# A nanobody against a Crp/Fnr family regulator

How does a small protein grip a surface crowded with both kinds of charge? Our target, a Crp/Fnr family transcriptional regulator from Micromonospora, poses that problem. Its site spans helices, strands and loops, with acids beside arginines and a few greasy side chains among them.

Here is the target, possibly one domain of the full protein: MPGAALIELSRNDHIYRAGSPDAHVYVVERGQVKTQMVAASGKRCLLSVHVAGDLFGETALLGLERLESAIALTRTVLRRIPAARAAAVLAAEGSAGALARHLSIRLQHQQKVVADMVTMPSELRLAVCLQDLAERFGRRGPCGTRVDIALTQEDLSEMVGTTRTRVGQFLKRFRELEMVDFTPRSHLTVHEERLSEWISAAAH

And here is our starting nanobody: EVQLVESGGGLVQAGGSLGLSCSASGLILSYNVNGWYRQAPGKQREFVARINRAGNTDYADTVKGRFTISRDNAKNTVYLQMNSLKPEDTAVYYCSSEDWNKQTYWGQGTLVTVSS

Folding the sequences together gives this model.
Amino acid sequence: MPGAALIELSRNDHIYRAGSPDAHVYVVERGQVKTQMVAASGKRCLLSVHVAGDLFGETALLGLERLESAIALTRTVLRRIPAARAAAVLAAEGSAGALARHLSIRLQHQQKVVADMVTMPSELRLAVCLQDLAERFGRRGPCGTRVDIALTQEDLSEMVGTTRTRVGQFLKRFRELEMVDFTPRSHLTVHEERLSEWISAAAH
Amino acid sequence: EVQLVESGGGLVQAGGSLGLSCSASGLILSYNVNGWYRQAPGKQREFVARINRAGNTDYADTVKGRFTISRDNAKNTVYLQMNSLKPEDTAVYYCSSEDWNKQTYWGQGTLVTVSS
Repeated sequence: MPGAALIELSRNDHIYRAGSPDAHVYVVERGQVKTQMVAASGKRCLLSVHVAGDLFGETALLGLERLESAIALTRTVLRRIPAARAAAVLAAEGSAGALARHLSIRLQHQQKVVADMVTMPSELRLAVCLQDLAERFGRRGPCGTRVDIALTQEDLSEMVGTTRTRVGQFLKRFRELEMVDFTPRSHLTVHEERLSEWISAAAH
Repeated sequence: EVQLVESGGGLVQAGGSLGLSCSASGLILSYNVNGWYRQAPGKQREFVARINRAGNTDYADTVKGRFTISRDNAKNTVYLQMNSLKPEDTAVYYCSSEDWNKQTYWGQGTLVTVSS
């Protein structure tokens, strides 16, 4: 996209903070980004993970204030695009319908997350979350699907809506059931078929 | 309106190469899991290759090492490069895209015929 500036961020740097006057949209060139909301109490809710090729911060196209912060999970390179420039390019290229459809699908996904929070116990929600991460971001291999997203157990707790301690307990149980595998020095590996079978049985 | 359009199919001799492409409108491929499937006459549709949101790829054993899936996010297009083609690769090839809600969109298919 013409006029985009490349910016580089270190792990844990903020791209923008909730409430800031940042009027840009971003495309991930390399690295990983999380978005989150922080309540007045300090409690956090992880909203989304973005990887290379993803657009985020698109509410700036509508002139809305940010409700969320964006934070680099790894060393990250972004294309930063002024919202007015992005809006003009979308209009000129006729891509607004494609963007609207993708935003609607993201809305449907968030509505499902909300529904799951009110209808499912947290252990099942973690299992569904891991299934989604493996499906969308995983690298399949002979020993299972390695999830290459740099999320901590605390990040998972903020995504699922439970405590880090309970996530740890659930992951230990999932390992005992041979649905996941992990060590302190390795990425989380998901056994997708076993996990899917457990989810199906637990949802009934 | 969501539309996936395959192109690049045709007749090719065994040992040859062919590149397929799949252009999308009404959705952004980089947000989905994209794939290629094929269906030979009288057989069920079978998995060929898949590329997920992070760019990680997966292949059926029968094509591993010969076929390569890739995606160009700027062109909103996914590709299948097929090398060392065999008569057994003859099929209609379908592009797929699966969104967050597990909705799968399919193209119309493009015929690949590999002659001996």

We number each chain sequentially, without antibody conventions. Every structure and binding outcome you will meet is computed, and none is measured. A script chooses the replacements, always in the nanobody, and each design is made from and compared with the best so far, which we call the working design.

## CDR2 and its neighbours

We begin in CDR2 with R53W, and predicted binding is essentially unchanged. The arginine forms a salt bridge with target D54 and lies against target R136 and F137. Tryptophan offers D54 a hydrogen bond instead and keeps those neighbours, along with the backbone hydrogen bond to R136. The charge itself seems dispensable, but we stay with arginine.

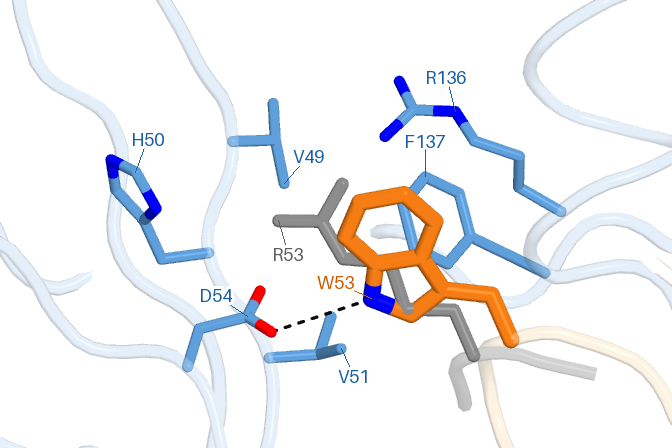
R53W near target D54, R136 and F137, with the old side chain gray, the new one orange and target residues blue. The close-ups each come from a single predicted structure, whose polar contacts are dashed; only those that persist from model to model count as bonds in the text.

Next come L29Q, A54R, D58G and Y105D, spread over all three loops, and predicted binding is sharply reduced. The model cannot place this design reliably. L29 has no steady contact to lose, but A54 normally touches target F137, D58 pairs with target R140, and Y105 hydrogen-bonds to target R101. We cannot apportion the blame.

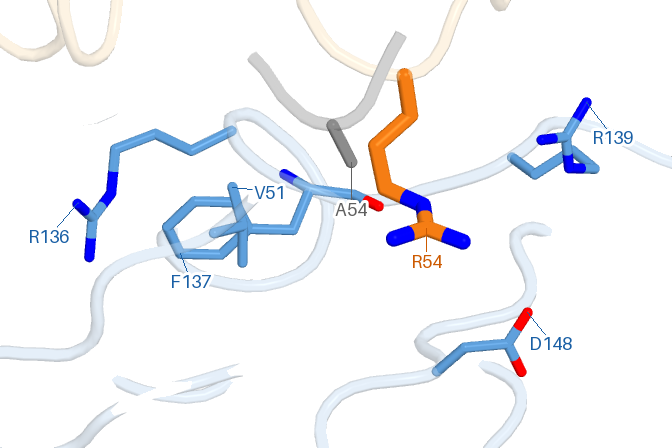
A54R with target V51, F137 and D148.

With L29V and S30L in CDR1 and N56S in CDR2, we expect a much weaker binder, and the binding geometry becomes uncertain. S30 only grazes the target, whereas N56 hydrogen-bonds to target R139 and the backbone of F137 and G138. Serine may be too short for that job, though the CDR1 replacements could also matter.

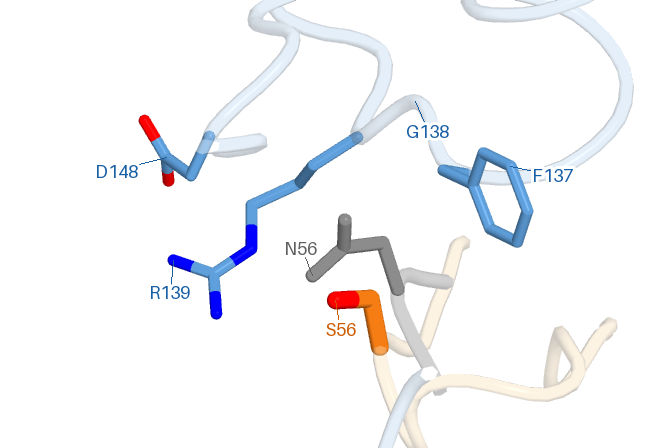
N56S beside target F137, G138 and R139.

Now take A54L alone, which is predicted to strengthen binding greatly. Alanine reaches only target F137; leucine also reaches V51, D148 and I149. Nearby, binder N52 and N56 gain hydrogen bonds. The likely explanation is that leucine fills a largely hydrophobic hollow that a methyl group leaves open. This becomes the working design.

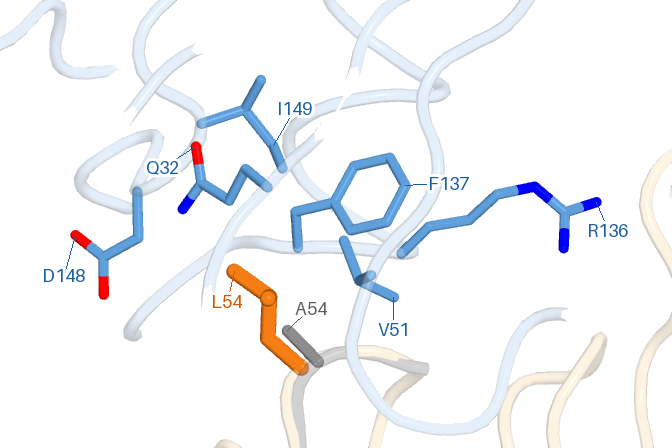
A54L among target V51, F137, D148 and I149.

Combining N52R and N56D in CDR2 with N101E in CDR3 is far inferior by the score, and yields no trustworthy complex. In the working design, N52 hydrogen-bonds to the target backbone at E135, R136 and G138, while N56 bonds to partners including the acidic D148. A bulky arginine and a new acid plausibly disturb this network. N101 merely brushes target K112.

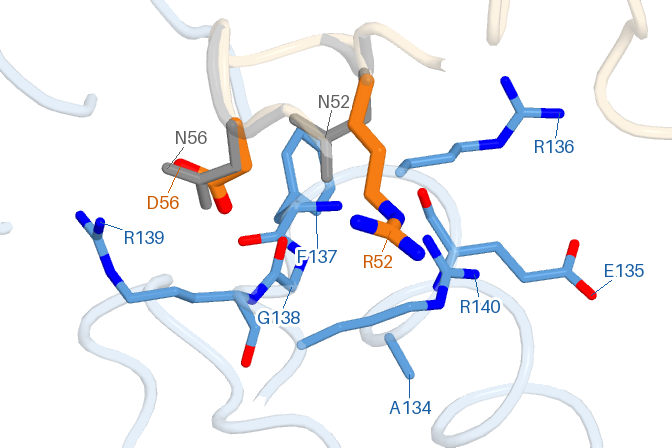
N52R and N56D laid onto the earlier design's pose, beside target E135 through R140.

## The helical face and the turn beside it

Our next design carries G26P in CDR1, N56H in CDR2, and E98K and W100H in CDR3. Predicted binding is improved. Position 98 goes from an acid uncomfortably near target E135 to a lysine that pairs with it, an appealing explanation, though not an isolated one.

Meanwhile, proline keeps glycine's backbone bond to target R101 and adds side-chain contact. H56 gives up much of asparagine's hydrogen bonding but holds target D148, and H100 trades tryptophan's broad contact for a bond to the backbone of target H109. All four go forward.

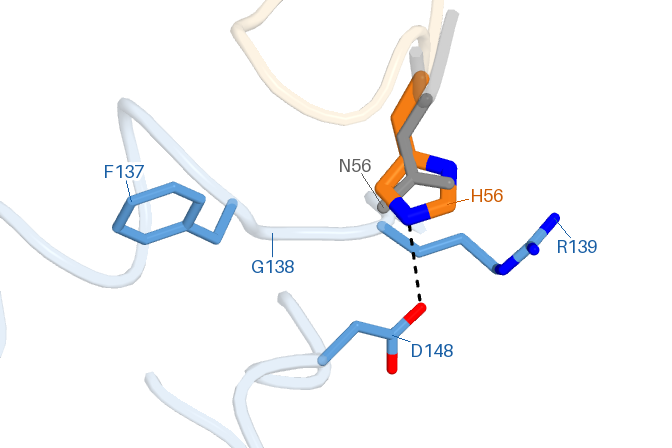
N56H with target G138, R139 and D148.

What about the reversal H100W? Predicted binding stays about level. Tryptophan spreads across target Q108, H109 and K112 again, losing histidine's backbone bond. The two kinds of contact seem to balance, so this position probably does not explain the previous gain. We keep histidine.

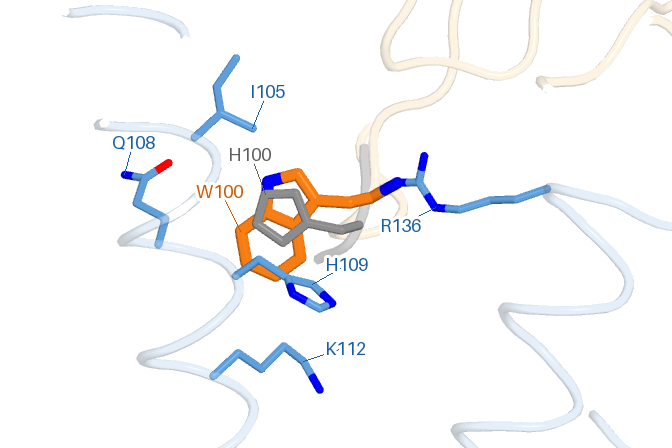
H100W against target Q108, H109 and K112.

Back in CDR1, P26R is neither superior nor inferior by the score. Proline rests against target R101 and bonds to it through the backbone, while arginine hardly meets it. Binder K102 also loses a salt bridge to target D132. The contacts do not explain why these losses cost so little, and proline stays.

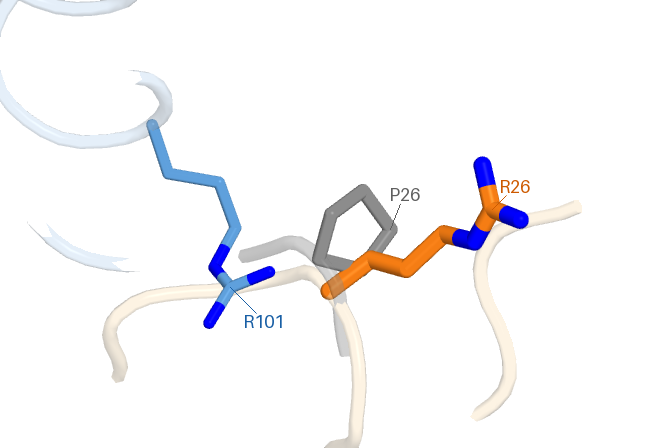
P26R next to target R101.

Two residues along, I28Y also leaves predicted binding about the same. Isoleucine touches target R101, H102 and I105, whereas tyrosine lies against A98. Binder P26 loses its backbone bond, but Y31 gains one to the backbone of target L55. This edge appears able to rearrange, and we retain isoleucine.

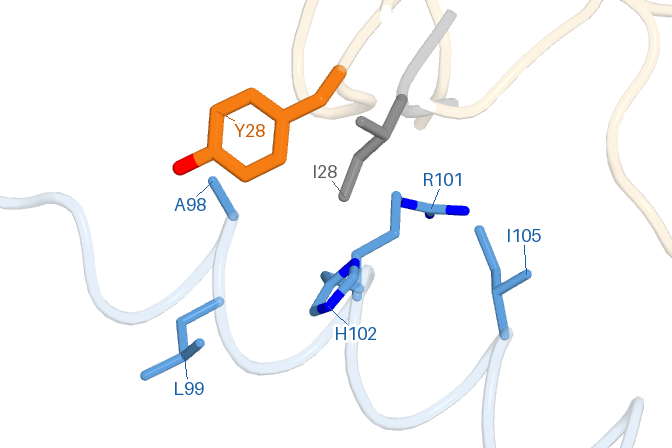
I28Y near target A98, R101, H102 and I105.

The replacement V33R, also in CDR1, is predicted to weaken binding severely, and no dependable arrangement emerges. Valine sits against target R136. An arginine there would probably crowd that residue and repel its positive charge, so we discard it.

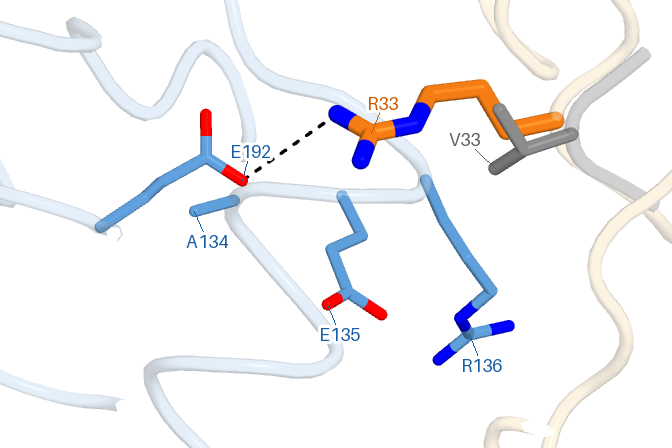
V33R beside target E135 and R136.

Then comes N52Q in CDR2, expected to give a far weaker binder. The model again fails to settle on a complex. Asparagine bonds to the target backbone where the helix ending at F137 gives way to a strand. Glutamine has the same amide, one carbon farther out, which suggests that exact reach matters here.

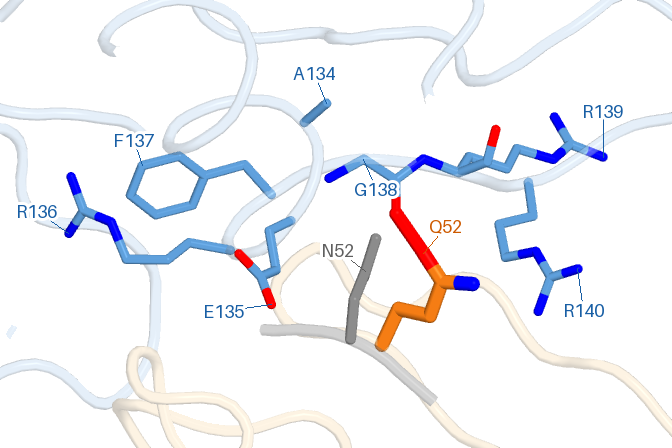
N52Q at target E135, R136, F137 and G138.

## CDR3 and the centre of the interface

We now combine P26D in CDR1 with N101S and Q103N in CDR3, and expect a stronger binder. Aspartate preserves proline's contacts with target R101 and brings a complementary charge. Where N101 only skims the helix, serine hydrogen-bonds to target Q108 and the backbone of I105 and H109. N103 also bonds to Q108, where glutamine had no steady partner.

Shorter polar side chains may let CDR3 nestle closer, although binder Y31 and N52 each give up some bonding. The credit belongs to the set, which becomes our working design.

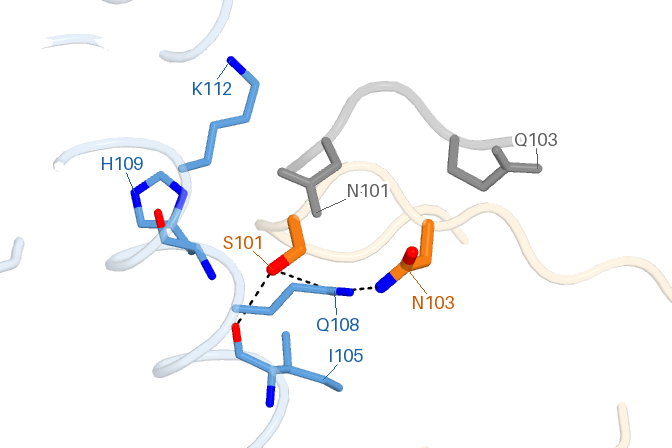
N101S and Q103N along target I105, Q108 and H109.

Following that with N103H makes no appreciable difference to predicted binding. Histidine loses the bond to target Q108, and binder S101 loses its backbone partners, while L27 picks up contact with target R101. Those CDR3 bonds therefore seem less decisive than they look. Asparagine remains.

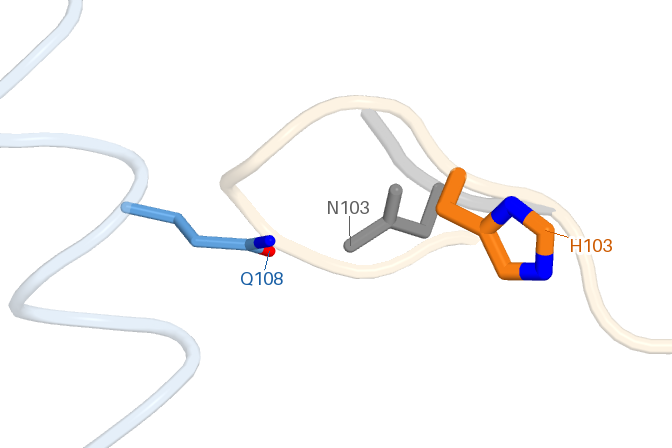
N103H near target Q108.

N52K, R53Q and L54T in CDR2, together with K98V in CDR3, are far inferior by the score. This design has no reliable placement. It removes the amide that holds the target backbone, the leucine beside target F137, and the salt bridges to target D54 and E135. Any of these losses could contribute.

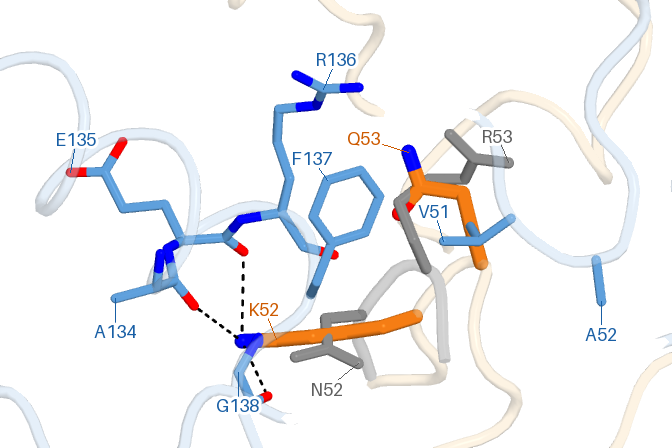
N52K and R53Q near target V51, E135, R136 and F137.

For L54I in CDR2 with K98T and H100W in CDR3, predicted binding is greatly reduced. Isoleucine keeps leucine's neighbours, and tryptophan retains the hydrogen bonds that histidine now makes to target H109 and D132. Threonine, however, loses the salt bridge and scarcely reaches target E135. That is the clearest suspect, though a poorer fit at 54 or 100 remains possible.

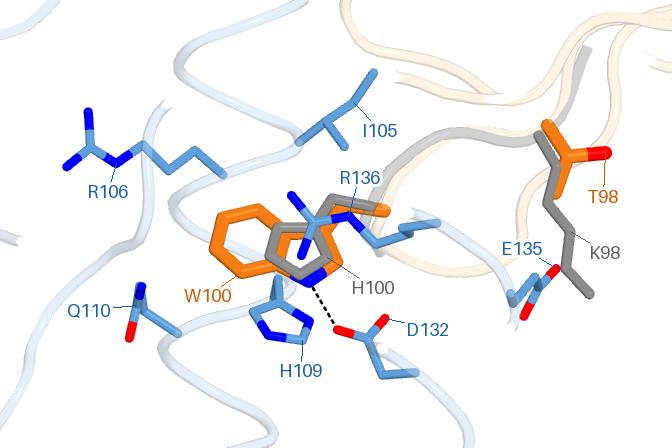
K98T and H100W with target H109, D132, E135 and R136.

Y31L in CDR1, with N52T and R53G in CDR2, is predicted to weaken binding. Leucine keeps tyrosine's contact with target D54 but exchanges H102 for G53. Threonine loses asparagine's bonds to the target backbone, and glycine preserves only the main-chain bond to target R136. Binder D58 also loses its salt bridge to target R140. The grip seems to loosen in several places, so the working design stands.

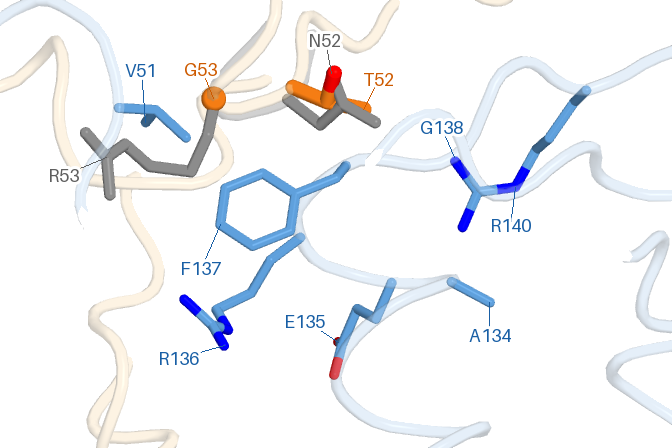
N52T and R53G beside target R136, F137 and G138.

## What this surface asks for

Our best design overall carries G26D, A54L, N56H, E98K, W100H, N101S and Q103N. Its modelled interface is confident, and it is expected to be a much stronger binder than the start.

Here is its sequence: EVQLVESGGGLVQAGGSLGLSCSASDLILSYNVNGWYRQAPGKQREFVARINRLGHTDYADTVKGRFTISRDNAKNTVYLQMNSLKPEDTAVYYCSSKDHSKNTYWGQGTLVTVSS

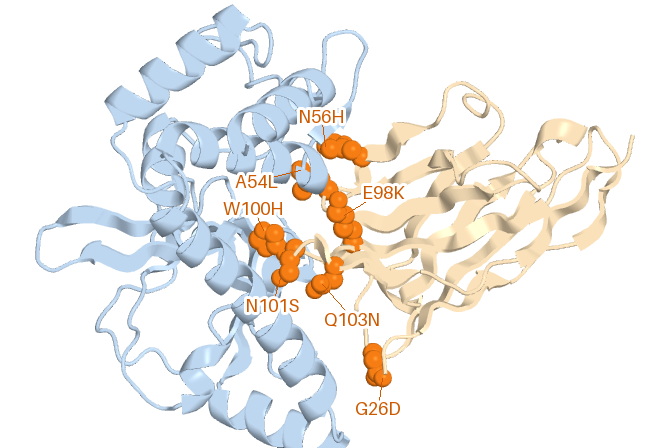
The final complex, with the target pale blue, the binder pale orange and side chains that differ from the start as orange spheres.

The predictions favor a CDR2 fitted closely around target R136 to G138. Keep asparagine at binder position 52 to bond with that backbone, and leucine at 54 against target V51 and F137. These have the clearest support from single replacements, along with valine rather than arginine at 33. At 53, either arginine or tryptophan can cover F137 while bonding to target D54.

With less certainty, they favor matched charges: binder K98 and K102 facing target E135 and D132, and binder D58 facing target R140. Small polar residues at binder positions 101 and 103 suit the helix around target Q108, while 26, 28, 100 and 103 each tolerate an alternative.

What the predictions warn against is lengthening the side chain at 52, putting a long positive one at 33, shrinking 54 back to alanine and, probably, giving up the lysine at 98.